# Redesigning a minibinder against a lipoyl-binding domain

A tyrosine on a beta strand, with a leucine for a neighbor and glutamates close by, marked the site on this lipoyl-binding domain-containing protein from Bacillales. Facing it was a 63-residue helical minibinder. All the structures and shifts in binding described here came from computation, not experiment.

Target sequence: MSVPANLKYTRDHFWVRQEGDRAVIGLTESGLEKLGMILYIELPEREAIVKQNEFIGSLETVDNEHDLHSPLSGKITAVNILLERAAQLLNESPYDKGWLFAVQWSQASELEQLWDANSYQVENE

Starting binder: MTLRELVRELVAIRKEVKDDGADVREALEARREKLDEAMRDHPEEATSLLGLLAAILEEDARQ

The two are predicted to dock like this:
């Protein structure tokens, strides 16, 4: 399973691509492998203000429903609406087409908590 | 019918077939009106989800 070197990661299997004062958020290939095929996803609304660890949506598989909690505090500036019609893009293209949302982050200290690829890979093994 | 409601019905079908030994055709027929509505409201998405269900059921049968 790939763990792209240019991203940051969380314990909860988010990947984070920092783009200046905003970050694009998705789920890792490893995290999705543990969840299985995603049949439906509920995403946050654009312009919502969220806090780190706040409930923002959910995933549904054939076995379980899984809550999503935001990895970062800030404002949701973009949402991948294609996933609402084709949630399996998460499994098919986790680091490209399967991005979830973008957040204009508000707490720099939260970015400092993120893991680099090596740390995520070691903890995920 | 929303896509989320359709997903919930498909999850129920999978559980009935896998856990209770239900016949797939009978489980689908029991939901015929809902499935017809979903196909009218979300034809591409419902077709895709039914395809995913079929693949999941096939994988379940191999195990």
């Amino acid at each position: 399973m790939s763990v792209p070197a240019n991203l940051k990661y969380t314990r909860d299997h988010f990947w984070v691509r920092q783009e200046g004062d905003r970050a694009v958020i998705g789920l890792t290939e490893s995290g999705l492998e543990k969840l299985g095929m995603i049949l439906y996803i509920e995403l946050p609304e654009r312009e919502a203000i969220v806090k780190q660890n706040e409930f923002i949506g959910s995933l549904e598989t054939v076995d379980n429903e899984h809550d999503l909690h935001s990895p970062l505090s800030g404002k949701i500036t973009a949402v991948n609406i294609l996933l609402e019609r084709a949630a399996q893009l998460l499994n098919e293209s986790p680091y490209d087409k399967g991005w979830l949302f973008a957040v204009q982050w508000s707490q720099a200290s939260e970015l400092e908590q993120l893991w680099d690829a090596n740390s995520y890979q070691v903890e995920n093994e | 019918m929303t896509l989320r409601e359709l997903v919930r019905e498909l999850v129920a079908i999978r559980k009935e077939v896998k856990d209770d030994g239900a016949d797939v055709r009978e489980a689908l027929e029991a939901r015929r009106e809902k499935l017809d509505e979903a196909m009218r409201d979300h034809p591409e998405e419902a077709t895709s989800l039914l395809g995913l269900l079929a693949a999941i059921l096939e994988e379940d049968a191999r195990q």

The binder's first helix lay across the target's L39, Y40, E60 and V62. Its third helix also touched L39 and V62, and reached the target's M37, R85 and Q88.

## Round 1: L52D

L52D, in helix 3, was predicted to weaken binding. Leucine had rested against the target's M37, L39 and Q88, whereas aspartate reached only M37, and the binder's S48 lost its hydrogen bond to Q88. A short, charged side chain probably suited this greasy patch poorly.

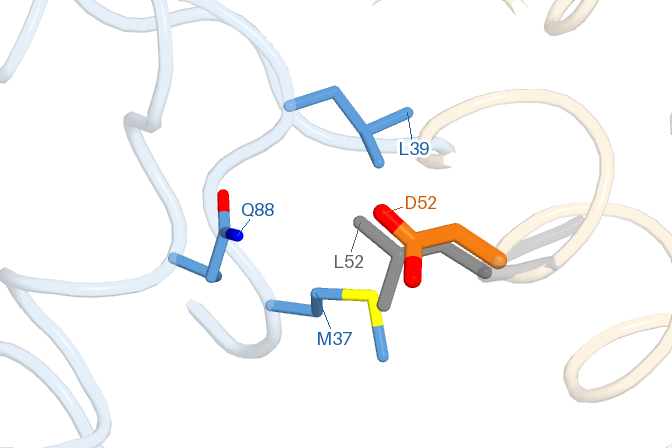
L52D, with the old side chain in gray, the new one in orange, and target residues M37, L39 and Q88 in blue. The close-ups each come from a single predicted structure, whose polar contacts are dashed; a bond that most other predictions lack is treated as absent in the text.

## Round 2: V7E + E45N

Together, V7E + E45N were predicted to weaken binding sharply, and gave no reliable pose. V7, in helix 1, had touched the target's L39, Y40 and E60, while E45, in helix 3, had formed a salt bridge with its R85. Either burying a new charge or removing a paired one could have been responsible.

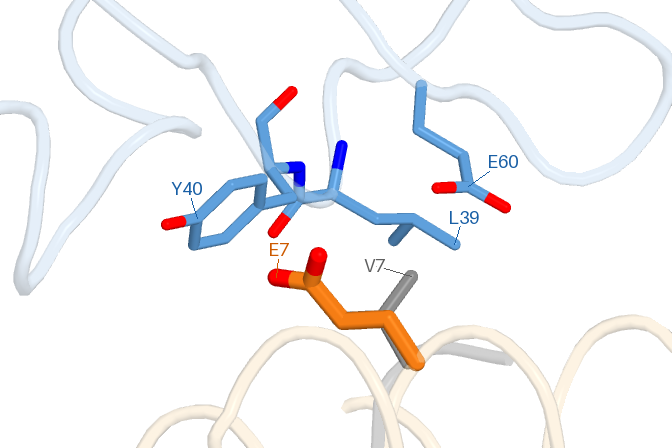
V7E, overlaid on the earlier pose, beside target residues L39, Y40 and E60.

## Round 3: L52I

L52I was predicted to strengthen binding and became the running best. Of leucine's three target partners, isoleucine kept only Q88, so the contacts did not explain the gain. Unlike aspartate, it did preserve the position's size and hydrophobic character.

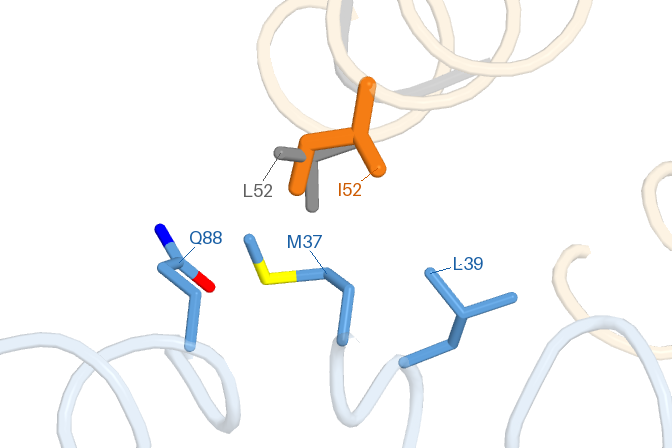
L52I with the target's M37, L39 and Q88.

## Round 4: R4L + L49I

The pair R4L + L49I was predicted to diminish binding greatly, leaving the binder's placement uncertain. R4, in helix 1, had lain against the target's Y40 and made salt bridges to E42 and E65, which leucine could not form. L49, in helix 3, had touched the target's L39, so altered packing there may also have contributed.

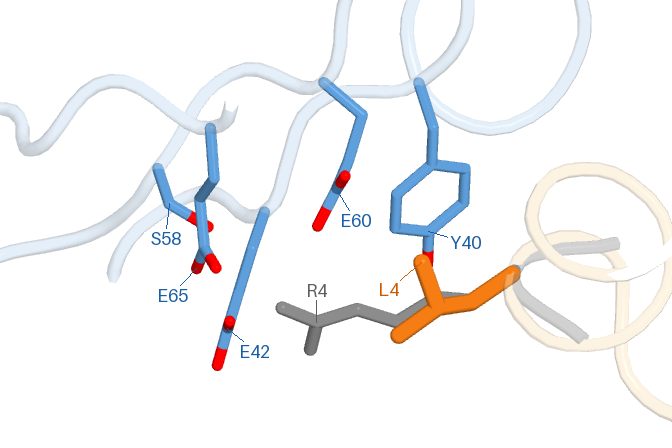
R4L among target residues Y40, E42, S58, E60 and E65.

## Round 5: L3S + R14P

L3S + R14P, both in helix 1, were predicted to weaken binding severely. No convincing complex emerged. L3 had only grazed the target's E84 and R85, while R14 had touched its V62 and paired with D63. Proline removed that charge and may have disrupted the helix, though its effect was not isolated.

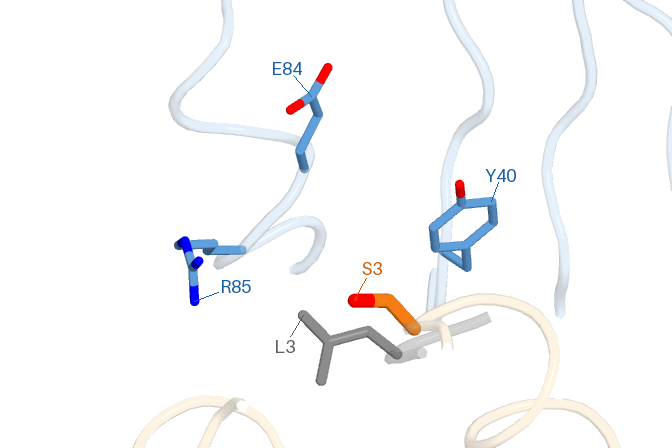
L3S near the target's Y40, E84 and R85.

## Round 6: R4M + I56V

Combining R4M + I56V was predicted to diminish binding steeply, with no dependable pose. Methionine offered a long side chain but no charge for the target's E42 and E65. Valine shortened a helix 3 residue that had reached the target's V62. Either loss could have mattered.

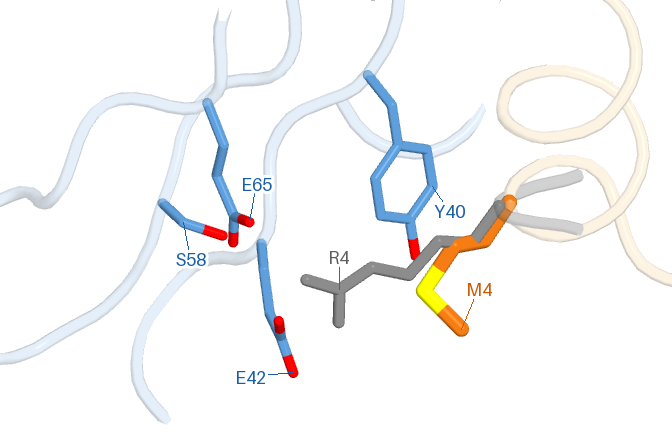
R4M beside target residues Y40, E42, S58 and E65.

## Round 7: R14K + E45R

R14K + E45R were predicted to weaken binding greatly, and the binder could not be placed with confidence. Lysine kept a positive charge available for the target's D63, but E45R turned the partner of the target's R85 into another arginine. Repulsion was a plausible cause, although the two changes were not separated.

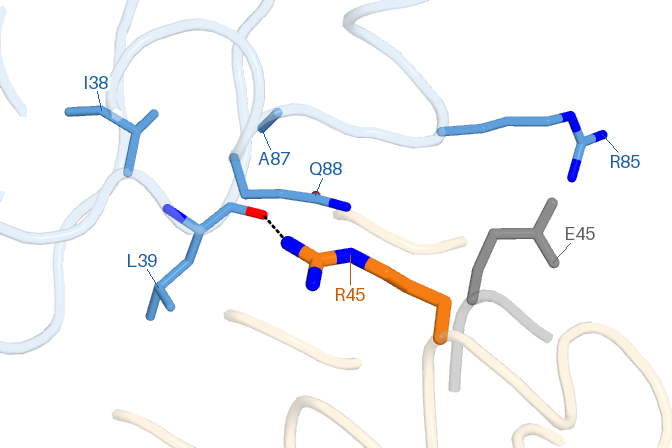
E45R with the target's I38, L39, R85, A87 and Q88.

## Round 8: V11I

V11I, in helix 1, was predicted to leave binding about the same. The larger side chain kept the target's V62 and added L39. Meanwhile the target's E60 gained a salt bridge to the binder's R4 and lost contact with V7. These shifts may have cancelled out, and the change was not kept.

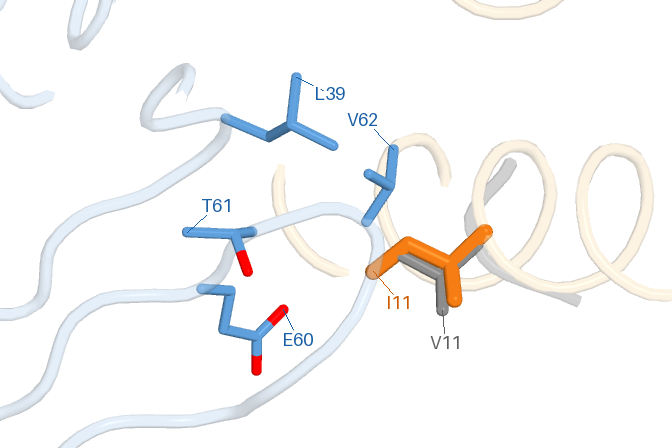
V11I alongside target residues L39, E60, T61 and V62.

## Round 9: E45Q

On its own, E45Q was predicted to diminish binding sharply. Glutamine still lay against the target's R85, but the salt bridge was gone. Because the two side chains are nearly the same shape, the result pointed to the value of a negative charge here.

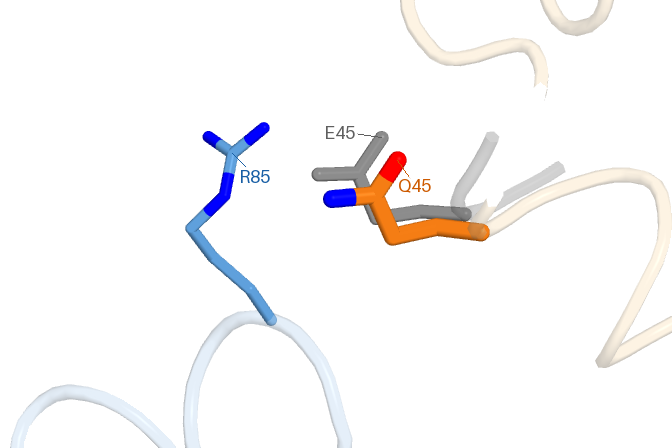
E45Q next to the target's R85.

## Round 10: L49E

L49E was predicted to weaken binding severely and produced no trustworthy pose. The binder's leucine had met the target's L39 in a simple hydrophobic contact. Glutamate would probably have had to shed water there without a compensating partner.

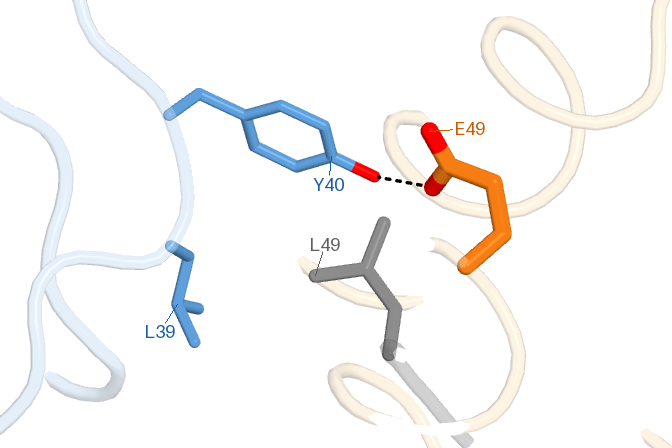
L49E with target residues L39 and Y40.

## Round 11: I52W

The change I52W was predicted to diminish binding greatly, leaving the complex unresolved. Isoleucine had sat against the target's Q88, and tryptophan's double ring was probably too bulky for that space. Taken with the aspartate result, this suggested a preference for a medium-sized hydrophobic residue.

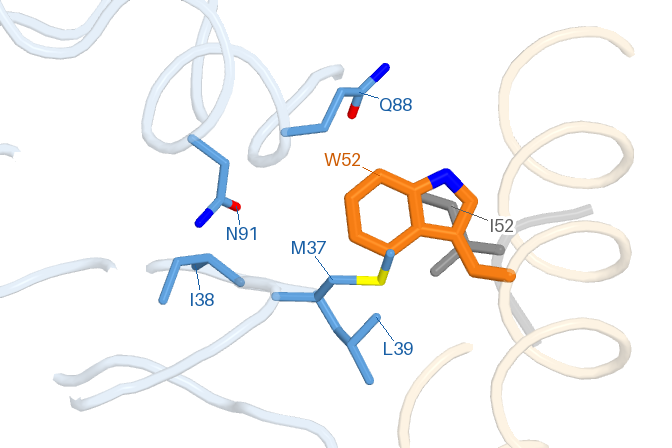
I52W amid the target's M37, I38, L39, Q88 and N91.

## Round 12: E45K

Reversing a charge with E45K was predicted to weaken binding steeply. There was no reliable pose to inspect, but lysine would have set a positive charge near the target's R85, where glutamate had made a salt bridge. That fitted the preference for an acid suggested by E45Q.

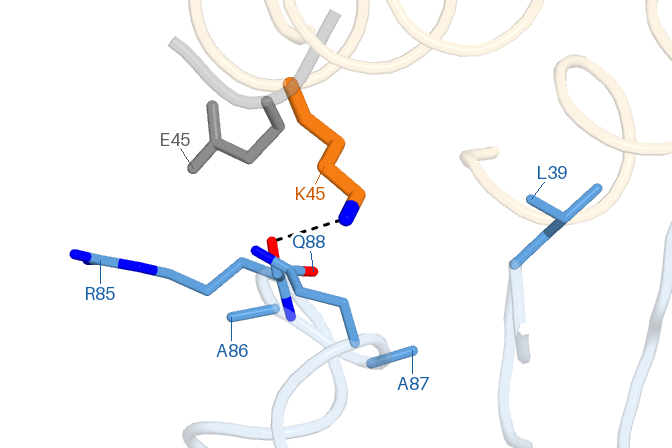
E45K near target residues L39, R85, A86, A87 and Q88.

## Round 13: R14H

R14H was predicted to boost binding, and it joined L52I in the running best. Histidine stayed against the target's V62 but gave up the salt bridge to D63. The binder's E45 also lost its bridge to the target's R85, so the contacts offered no clear reason for the gain. Neither bridge seemed indispensable, though E45 may still have attracted R85 from farther away.

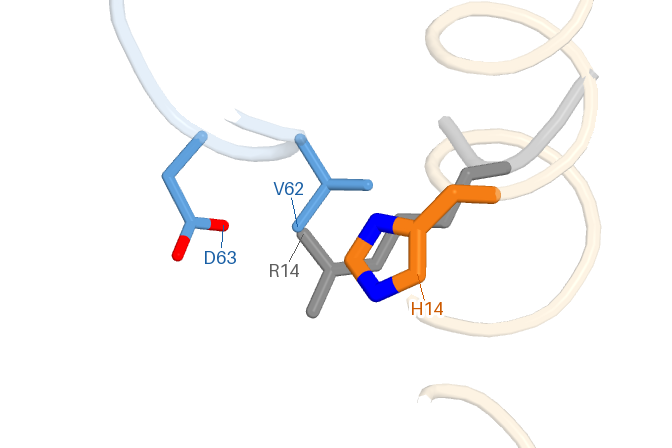
R14H beside the target's V62 and D63.

## Round 14: V7S + I56N

The polar pair V7S + I56N was predicted to diminish binding sharply. Serine traded valine's packing against the target's L39, Y40 and E60 for a hydrogen bond to E60, while asparagine still touched V62. Elsewhere, the binder's K18 gained a salt bridge to the target's D63, and the binder's I52 parted from Q88. The new polar contacts apparently could not repay the lost hydrophobic packing.

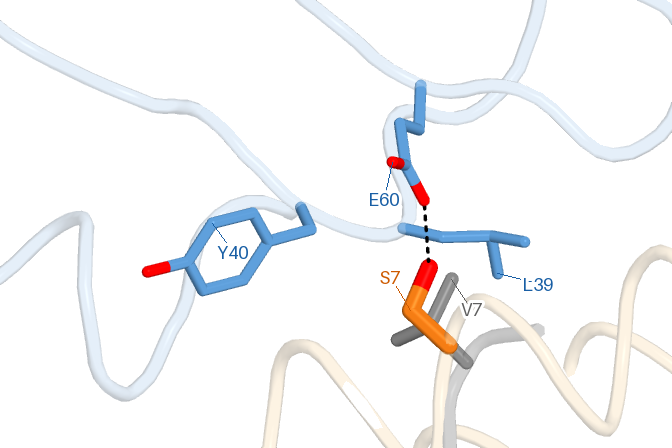
V7S with target residues L39, Y40 and E60.

## Round 15: R8K

R8K, in helix 1, was predicted to make little difference to binding and was not carried forward. Like arginine, lysine lay against the target's E60 and formed salt bridges with E60 and E65. Either positive side chain seemed able to serve.

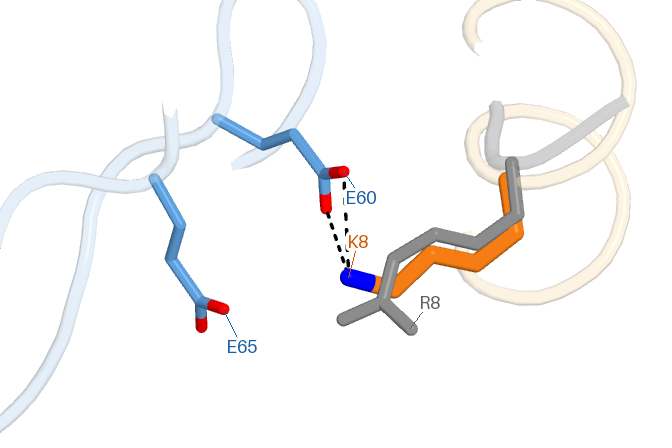
R8K near the target's E60 and E65.

## Round 16: H14L

H14L was predicted to weaken binding greatly. Leucine still touched the target's V62, but in helix 3 the binder's L49 and I56 lost their respective target partners, L39 and V62. Leucine may have shifted how the whole binder sat, so keeping the local contact was apparently not enough.

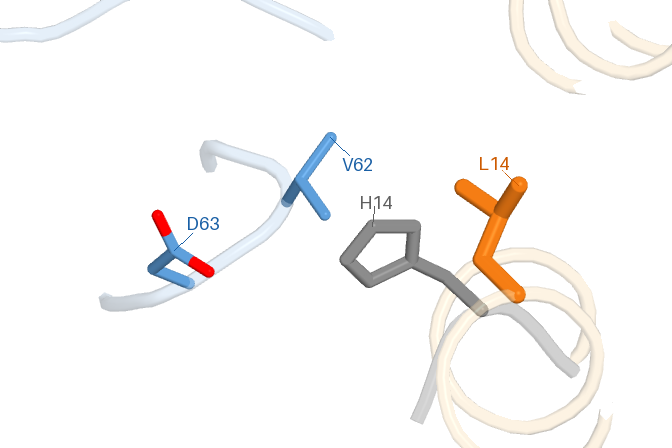
H14L alongside target residues V62 and D63.

## Round 17: R4V + E45Q

R4V + E45Q were predicted to diminish binding severely. Valine kept contact with the target's Y40 but lost the salt bridges to E42 and E65, and glutamine remained against the target's R85. Since E45Q alone had been costly earlier, the drop could not be pinned on position 4.

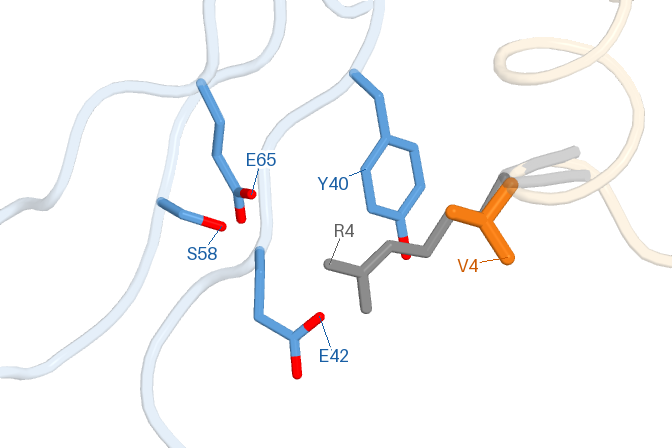
R4V among the target's Y40, E42, S58 and E65.

## Round 18: V11I + A22V

With V11I + A22V, binding was predicted to hold roughly steady, and neither change was kept. Isoleucine touched the target's T61 as well as V62, while the target's E60 again gained a bridge to the binder's R4 and lost V7. Binder position 22, in a loop, made no lasting contact with the target in either form.

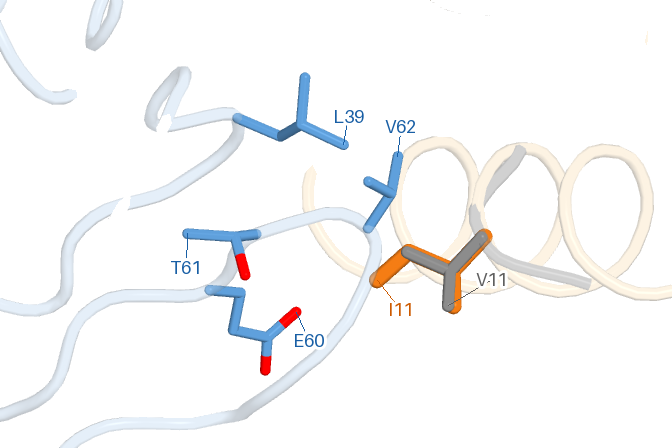
V11I with target residues L39, E60, T61 and V62.

## Round 19: L6F + S48I

L6F + S48I were predicted to strengthen binding, and both entered the running best. In helix 3, isoleucine replaced serine's hydrogen bond to the target's Q88 with packing against the same residue. Position 6, in helix 1, had no consistent target contact before or after. The gain could have come from the new packing, from an effect of phenylalanine within the binder, or from both.

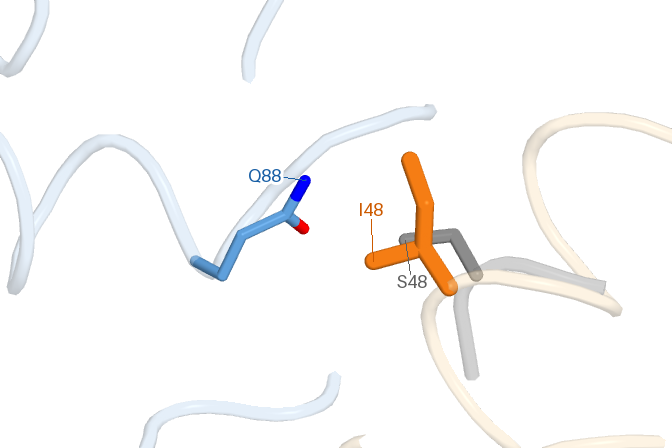
S48I next to the target's Q88.

## The final design: L6F + R14H + S48I + L52I

The best design overall carried these four changes. It was predicted to bind far more strongly than the starting binder, and its interface was modelled with confidence.

Final binder: MTLREFVRELVAIHKEVKDDGADVREALEARREKLDEAMRDHPEEATILLGILAAILEEDARQ

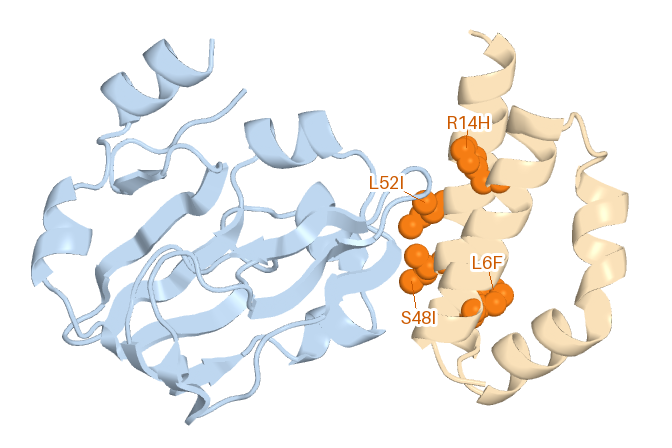
The final complex, with the target in pale blue, the binder in pale orange, and side chains that differ from the start as orange spheres.

## What this target wants from a binder

The predictions favored a hydrophobic center of modest side chains: binder V7 and L49 on the target's L39, V11 and I56 on its V62, and I52 against its M37 and Q88. Position 11 accepted valine or isoleucine. Position 52 did best with isoleucine, and isoleucine also suited position 48, at least alongside F6. At position 14, beside the target's V62, histidine was preferred to arginine and strongly preferred to leucine.

Around that center, the predictions favored complementary charges: glutamate at binder position 45 near the target's R85, and arginine or lysine at position 8 facing its E60. The binder's R4, spanning the target's Y40, E42 and E65, also looked worth keeping, though it was only ever replaced together with another residue.

The predictions argued against acids at binder positions 49 and 52, a bulky ring at 52, and a neutral or positive residue at 45. On the weaker evidence of paired changes, they also disfavored polar residues at 7 and 56, and proline within the first helix.